Researcher: The target is the bacterial toxin RelE4: MSGRSLRWTRRAVRRLDQIGFHIAKDDPQAAARLVARILSAVDRLGSHPAMGRVGRIKGTREYVFADIPYIVAYRVKSETVDIITVLHSAQRWPLKLD

The starting nanobody, numbered sequentially along its chain, is: DVQLVESGGGSVQAGGSLRLSCAASGKGSSFSVMGWFRQAPGKEREGVAAGIPGSDRTYYADSVKGRFTVSLDNAENTVYLQMNSLKPEDTALYYCAANDKDSGYSSSLNAFDYWGQGTQVTVSS

Modelled complex:
């Protein structure tokens, strides 16, 4: 596999799980589809780190989904792509991601 | 063409257990989601449980959480539903469903690409 390896921060894993479990209360199938969609896109960031736009926080990039109301914040490093968090498009943007 | 075939349904007394299986066959049997729905007479179909092949992530409706376990065998393209502590309200026709890995995401009413024909589960008191 070429490209950078993925690294999920503790915050990013927690956010993804929160999103999935919240949806699953009413619709476990929708939760699985949404989480799978996010995982698939994140997986591609290792090989295509420029897919997202330059992020609002210096040193970050943002993958903005066209089909779901979520944004993945990530940082590109020499050997890894670090997945910092997953945000709902309507949520307040954090002042810092570290 | 992908075909989903459910098995393992039947009749059981309340408190009992059943294990459902759903085997997928056909070209391109690589899925992004596999899971289970159920429909009782006169009610709308509802999602029961789902998993993401290649991930440890599984999801459950509140009504079955703690009693049902979904598991996936990616090598066999098979999804299972272990149903424990069954209640009469679990009586329903249970359907397997799957989304193709190569399908685009649909945010709308089209939930799944493939559906099985269903297997009946009947729980008597």
């Amino acid at each position: 596999m070429s490209g950078r390896s993925l690294r999920w921060t503790r915050r990013a894993v927690r956010r993804l799980d929160q999103i999935g479990f919240h949806i699953a209360k009413d619709d476990p199938q929708a939760a699985a589809r949404l989480v799978a969609r996010i995982l698939s896109a994140v997986d591609r960031l290792g090989s295509h780190p420029a897919m997202g736009r330059v992020g609002r926080i210096k040193g970050t990039r943002e993958y903005v989904f066209a089909d779901i109301p979520y944004i993945v914040a990530y940082r590109v490093k020499s050997e890894t792509v670090d997945i910092i968090t997953v945000l709902h498009s309507a949520q307040r943007w954090p002042l810092k991601l570290d | 063409d992908v075909q989903l075939v459910e098995s393992g349904g039947g009749s059981v007394q309340a408190g009992g257990s059943l294990r459902l299986s759903c085997a997928a066959s056909g070209k391109g049997s690589s899925f992004s989601v596999m899971g289970w729905f159920r429909q009782a007479p006169g009610k709308e179909r509802e999602g029961v449980a789902a998993g993401i092949p290649g991930s440890d992530r599984t999801y459950y409706a509140d009504s079955v959480k703690g009693r049902f376990t979904v598991s996936l065998d990616n090598a066999e393209n098979t999804v299972y539903l272990q149903m424990n502590s069954l209640k009469p309200e679990d009586t329903a026709l249970y359907y397997c469903a799957a989304n193709d890995k190569d399908s685009g995401y649909s945010s709308s009413l089209n939930a799944f690409d493939y559906w099985g024909q269903g297997t009946q589960v009947t729980v008597s008191s």

Modeller: All structures and changes in binding here are computed predictions, not measurements.

Researcher: Does the mutant with Tyr105→Phe and Ala111→Gly, both in the binder's CDR3, show enhanced predicted affinity over the starting design?

Modeller: Yes, enhanced. Tyr105 lies against the target's Arg33, Arg37, Asp67 and Ile68, while Phe105, lacking the hydroxyl, keeps only Arg37. Position 111 grazes target Arg33 before and after. The contacts don't explain the gain, though glycine may let the loop bend more comfortably. Both mutations go into the baseline.

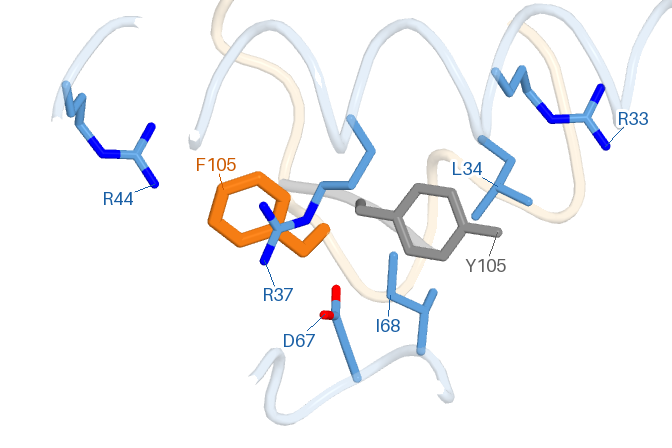
Tyr105→Phe near target Arg33, Arg37, Asp67 and Ile68, with the old side chain gray, the new one orange and target residues blue. Throughout, dashed lines are the polar contacts of just the one model drawn; the text follows the consensus of the predictions, so the two can differ.

Researcher: Can Tyr59→His, in CDR2, out-bind the baseline in the predictions?

Modeller: No, it falls far short. Tyr59 spreads across the target's Gly20, Phe21, Ala24, Pro28, Ala31, Ala32 and Val35, and with histidine there is no reliable docked arrangement. That patch is largely nonpolar, so a smaller, more polar ring probably covers it poorly.

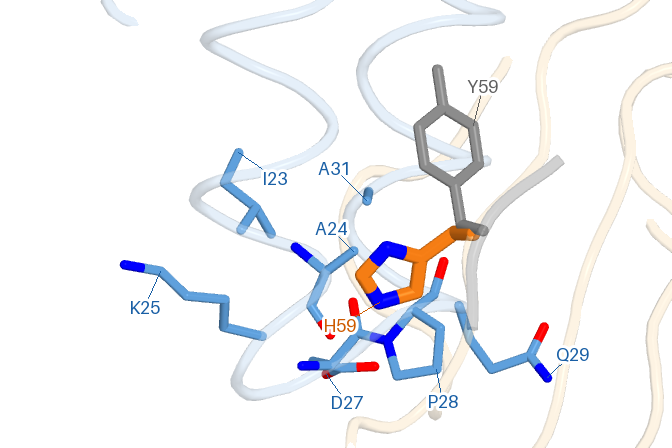
Tyr59→His overlaid on the baseline pose, near target Ala24, Pro28 and Ala31.

Researcher: Is the CDR2 mutant with Ala50→Asn and Tyr59→Glu predicted to be a stronger binder?

Modeller: No, much weaker. In the baseline, Ala50 rests against target Gln29 and Tyr59 covers the nonpolar patch, but the mutant has no dependable placement. Glutamate would put a charge on a greasy surface, and asparagine may crowd Gln29. Either could be responsible.

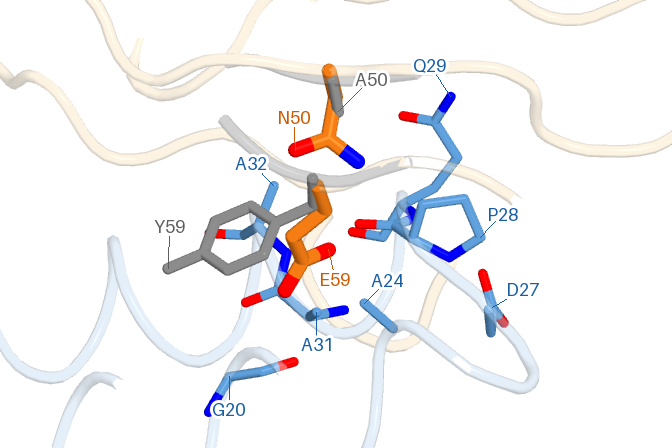
Tyr59→Glu and Ala50→Asn overlaid on the baseline pose, near target Ala24, Pro28, Gln29 and Ala32.

Researcher: Is Arg57→Tyr with Tyr59→Ser, also in CDR2, an upgrade for binding?

Modeller: No, it's a large predicted downgrade, and how it would dock is unclear. Arg57 forms a salt bridge with target Asp17, which neutral tyrosine cannot make, while serine is too short to cover what Tyr59 does. An aromatic ring at 57 apparently doesn't make up for these losses.

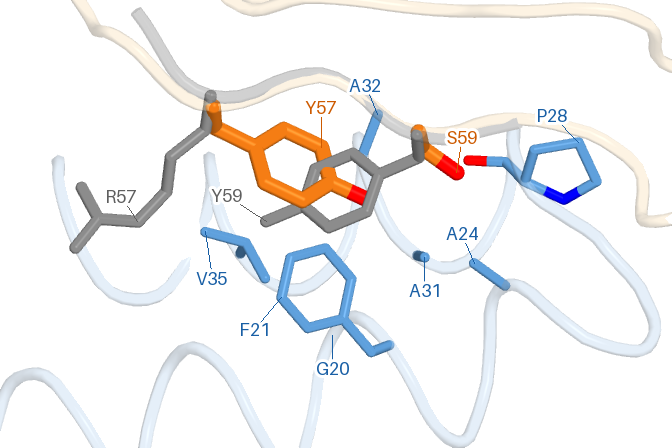
Tyr59→Ser and Arg57→Tyr overlaid on the baseline pose, near target Gly20, Phe21, Ala24 and Val35.

Researcher: If we swap in Arg57→Asp and Gly111→Phe, does the modelled binder hold on any differently?

Modeller: Yes, it is predicted to lose much of its hold, with no well-defined complex. Aspartate would face the target's Asp17 with a like charge, turning attraction into repulsion. Phenylalanine adds bulk where glycine only brushes target Arg33. Their effects can't be separated here.

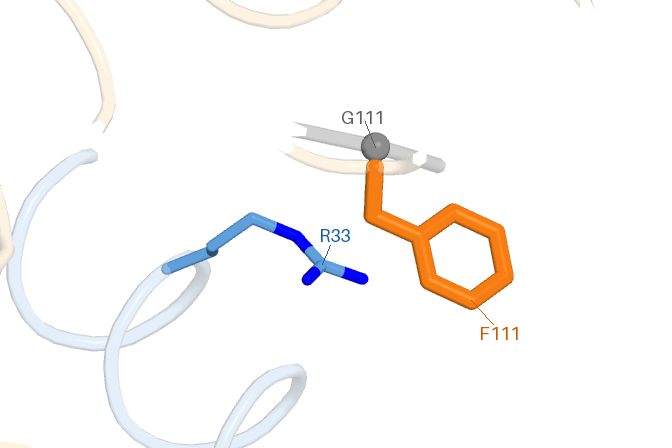
Gly111→Phe overlaid on the baseline pose, beside target Arg33.

Researcher: Does Gly111→Ala alone show enhanced predicted affinity?

Modeller: No, it is greatly diminished, and the docking becomes uncertain. This restores the starting alanine while keeping Phe105, so Gly111 matters in this background. Its faint contact with target Arg33 can't account for that. The loop may need glycine's backbone freedom, or may lack room for even a methyl group.

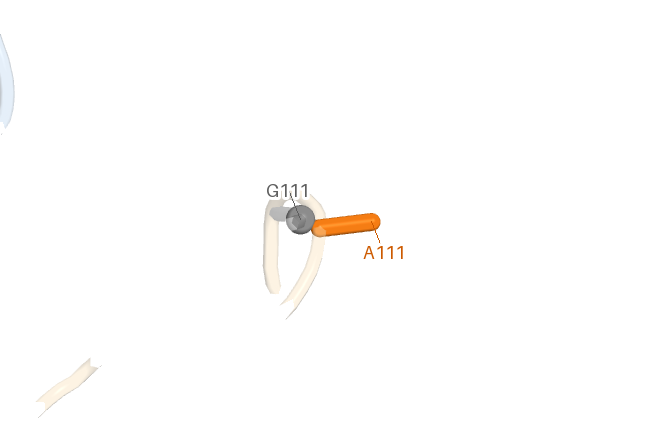
Gly111→Ala overlaid on the baseline pose, with no target residue near enough to draw.

Researcher: Can Thr58→Val, in CDR2, out-bind the baseline?

Modeller: No, it is predicted to fall well short. Thr58 only skims target Phe21, yet the mutant has no trustworthy pose. Valine is similar in shape but lacks the hydroxyl, which might help support the stretch carrying the binder's Arg57 and Tyr59. The contacts themselves offer no explanation.

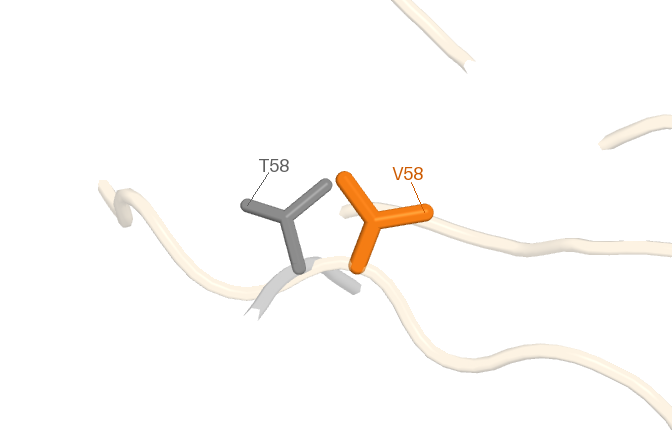
Thr58→Val, with no target residue close enough to show.

Researcher: Is the CDR1 mutant Gly35→Leu a stronger binder?

Modeller: No, it's predicted to be far weaker. Gly35 lightly touches target Gln29, and with leucine the binder finds no convincing fit. Gln29 also hydrogen-bonds with the backbone at the binder's Trp36 and Ala49 and lies against its Phe37, so leucine may take up space that Gln29 needs.

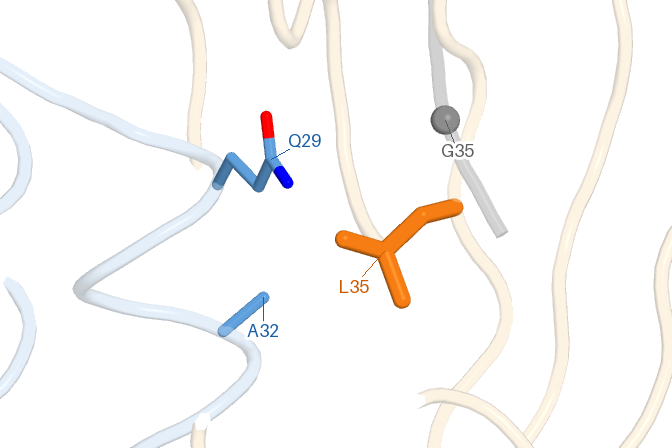
Gly35→Leu beside target Gln29 and Ala32.

Researcher: Is Ser108→Ala, in CDR3, an upgrade over the baseline?

Modeller: No, it's a steep downgrade in predicted binding. Ser108 makes a backbone hydrogen bond with target Arg33, whereas Ala108 has no consistent contact with the target. Alanine has the same backbone, so the effect may be indirect, with the serine hydroxyl helping to hold the loop in position.

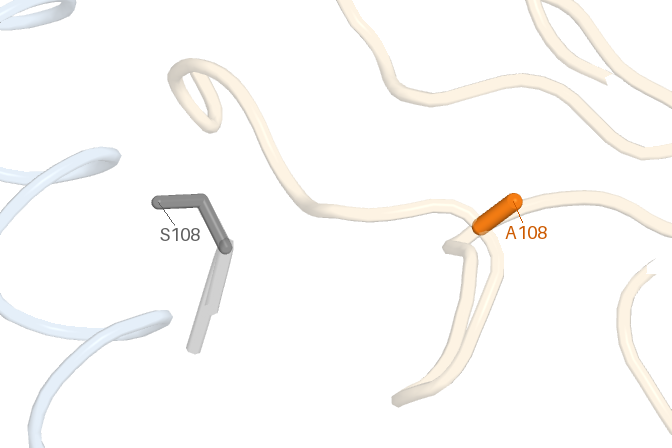
Ser108→Ala with the old binder overlaid on the new pose and no target residue within drawing range.

Researcher: If we swap in Tyr59→Leu and Phe105→Tyr, does the binder's hold change?

Modeller: Yes, its predicted hold is much poorer, and its position is unresolved. Leucine is nonpolar like the target patch under Tyr59, but may lack the ring's reach and flat face. The other mutation returns a hydroxyl to the ring that meets target Arg37. Since both change together, this doesn't tell us whether Phe105 is preferable to tyrosine.

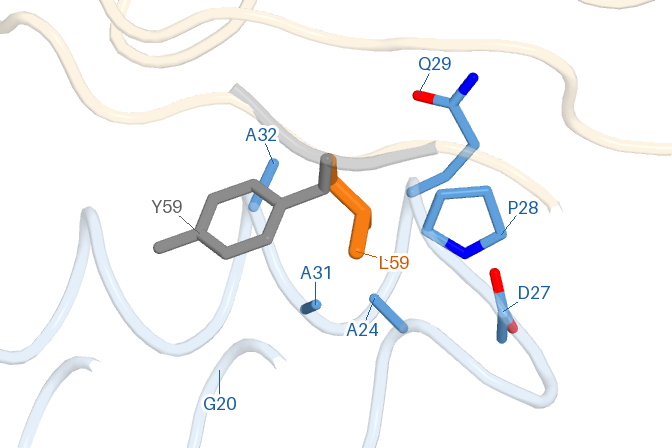
Tyr59→Leu overlaid on the baseline pose, near target Gly20, Ala24, Pro28 and Ala32.

Researcher: Does Ser32→Lys, in CDR1, enhance the computed affinity?

Modeller: No, it diminishes it sharply. Ser32 just reaches target Ala36, and the lysine mutant has no credible binding orientation. A long, positive side chain may sit badly on a helix that already carries the target's Arg33 and Arg37, though the faint original contact can't establish that.

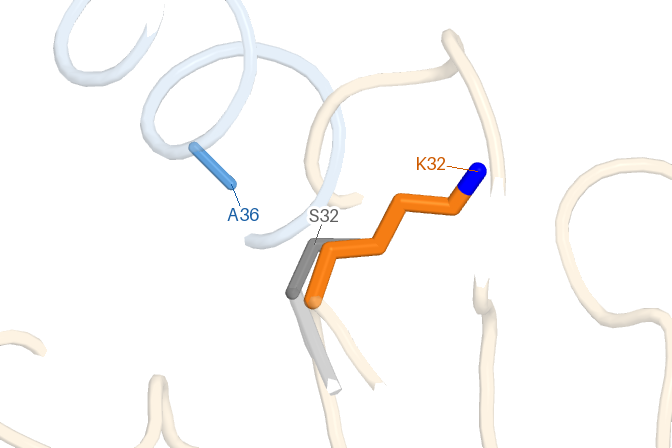
Ser32→Lys overlaid on the baseline pose, beside target Ala36.

Researcher: Can the mutant with Val33→Leu in CDR1 and Arg57→Met out-bind the baseline?

Modeller: No, it falls far behind in the predictions, without a settled pose. Val33 nestles against the target's Ala32 and Arg33, where leucine may be too long. Methionine keeps much of arginine's reach but has no charge to pair with target Asp17. Either mutation, or both, could cause the loss.

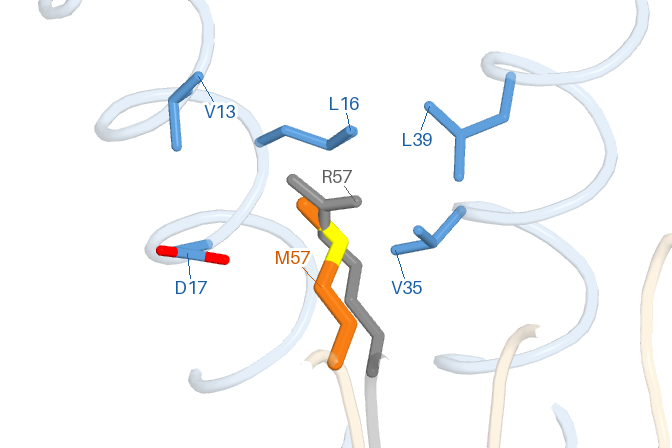
Arg57→Met near target Val13, Leu16, Asp17, Val35 and Leu39.

Researcher: Does Ala50→Asp with Phe105→Leu make a stronger binder?

Modeller: No, a much weaker one is predicted, and its placement is in doubt. Aspartate puts a charge where the small Ala50 meets target Gln29, and leucine removes the flat ring lying against target Arg37. Both polar replacements at 50 fare badly, but each comes with another mutation, so a preference for alanine is tentative.

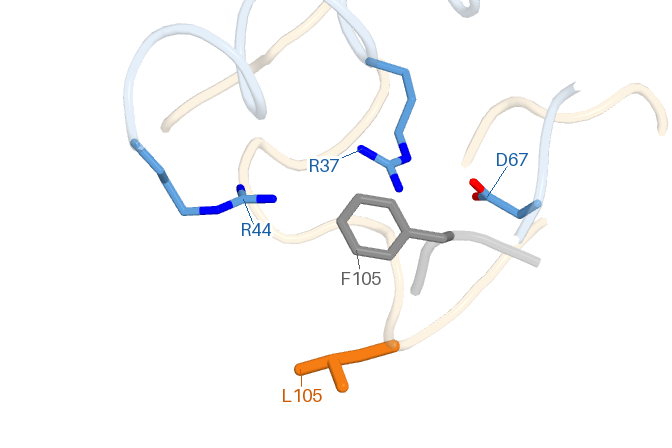
Phe105→Leu overlaid on the baseline pose, near target Arg37, Arg44 and Asp67.

Researcher: Is Tyr59→Gln with Gly111→Arg an upgrade?

Modeller: No, it's a major predicted downgrade, with no clear docking. Glutamine offers the nonpolar patch a polar amide in place of a ring, and arginine brings bulk and positive charge close to target Arg33. Both positions are already sensitive to single mutations, so either might be enough.

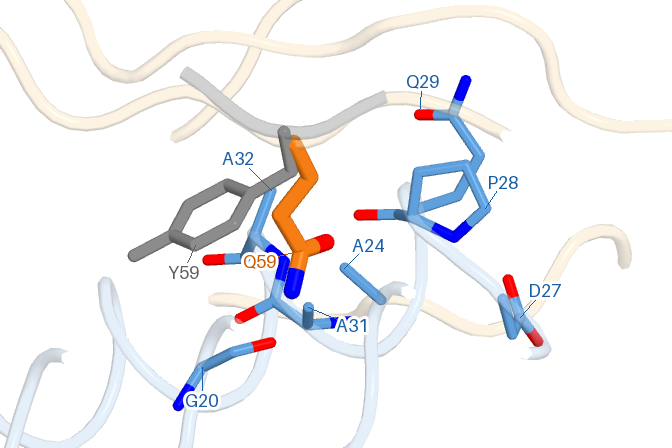
Tyr59→Gln overlaid on the baseline pose, near target Gly20, Ala24, Pro28 and Ala31.

Researcher: If we swap in just Arg57→His, does the binder hold on any differently?

Modeller: Yes, its modelled grip is far looser. The salt bridge to target Asp17 gives way to glancing contacts with the target's Leu16, Asp17, Val35 and Leu39. Histidine is shorter and mostly uncharged at neutral pH. With nothing else changed, this suggests that the charge pair matters, consistent with the losses in the aspartate, tyrosine and methionine mutants.

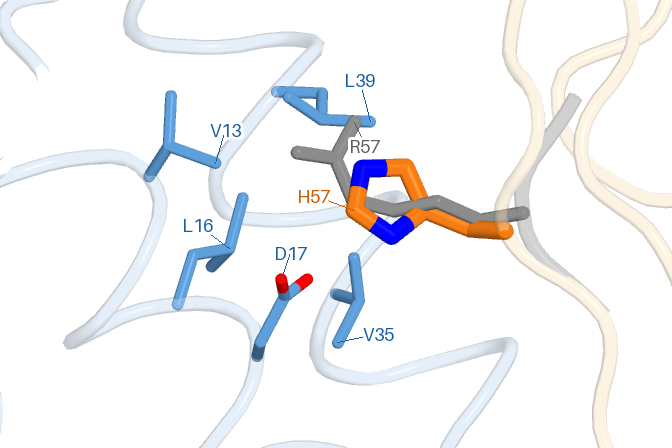
Arg57→His near target Leu16, Asp17, Val35 and Leu39.

Researcher: Does Val33→Trp show enhanced affinity over the baseline?

Modeller: No, predicted affinity is heavily diminished. Valine fits against the target's Ala32 and Arg33, while tryptophan leaves no reliable model of the complex. There is probably too little room against that helix for a large ring, which would also fit the result with leucine.

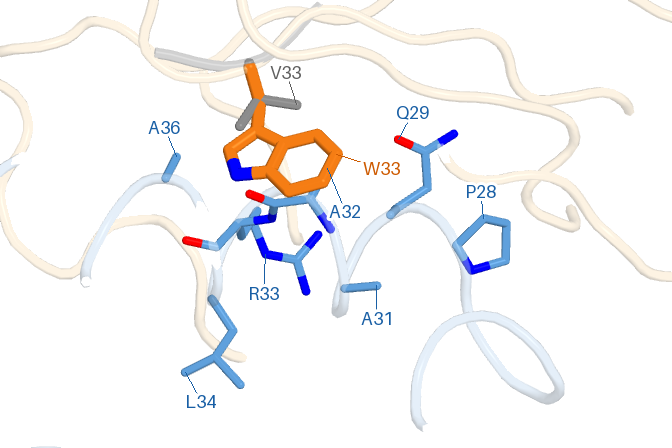
Val33→Trp overlaid on the baseline pose, near target Gln29, Ala32, Arg33 and Ala36.

Researcher: Can Phe112→Met, in CDR3, out-bind the baseline?

Modeller: Yes, it is predicted to. Phe112 contacts the target's Gln29 and Arg33, while Met112 keeps only Gln29. Meanwhile, the binder's Phe105 leaves target Arg37 and gains target Leu34. The slimmer, more flexible methionine may let CDR3 resettle, giving that ring a more hydrophobic partner. This mutation joins the baseline.

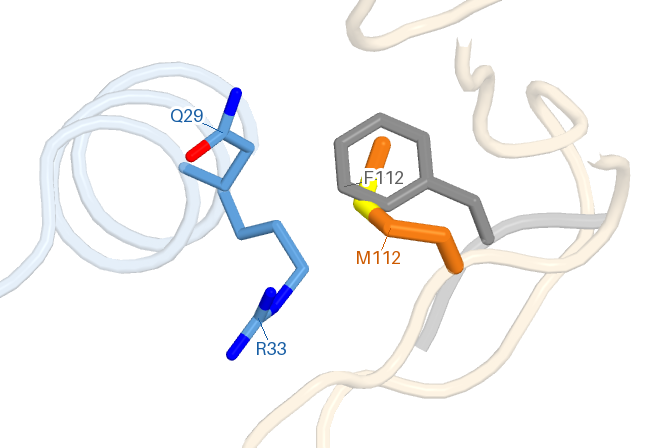
Phe112→Met beside target Gln29 and Arg33.

Researcher: Which design comes out best overall?

Modeller: The one carrying Tyr105→Phe, Ala111→Gly and Phe112→Met. It is predicted to bind better than the starting design, with moderate confidence in its interface. Its sequence is: DVQLVESGGGSVQAGGSLRLSCAASGKGSSFSVMGWFRQAPGKEREGVAAGIPGSDRTYYADSVKGRFTVSLDNAENTVYLQMNSLKPEDTALYYCAANDKDSGFSSSLNGMDYWGQGTQVTVSS

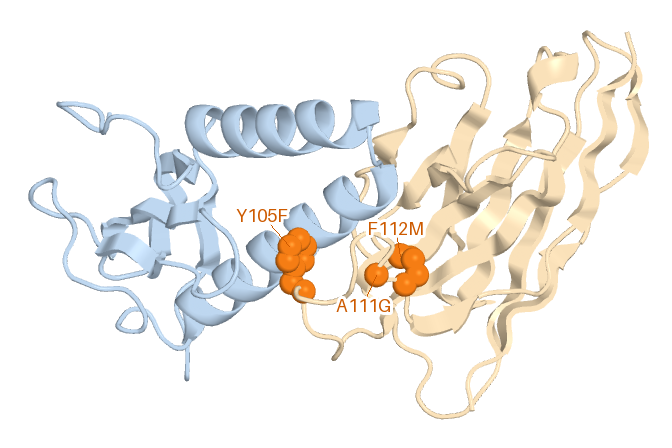
The whole final complex, with the target pale blue, the binder pale orange and side chains that differ from the start as orange spheres.

Researcher: What does this target want from a binder?

Modeller: The predictions favor a broad aromatic side chain at binder position 59, where tyrosine covers the nonpolar patch between the target's Gly20 and Val35, and a long positive one at 57, where arginine pairs with target Asp17. They favor compact residues at Val33, Gly35 and, tentatively, Ala50, which appear to leave room for the target's Gln29 and Ala32. The binder's Ile52 against target Ala32, Val35 and Ala36, and its Asp62 against target Lys25, also persist, though neither is varied.

In CDR3, the favored combination is Gly111, a flexible nonpolar Met112 against target Gln29, and Phe105 against the target's Arg33, Leu34 and Ile68, although Phe105 is never assessed alone. The predictions argue against shrinking Tyr59, removing the charge at 57, adding bulk at 32, 33, 35 or 111, and dropping the hydroxyls of Thr58 or Ser108. Even residues that hardly reach the target can matter greatly in these models.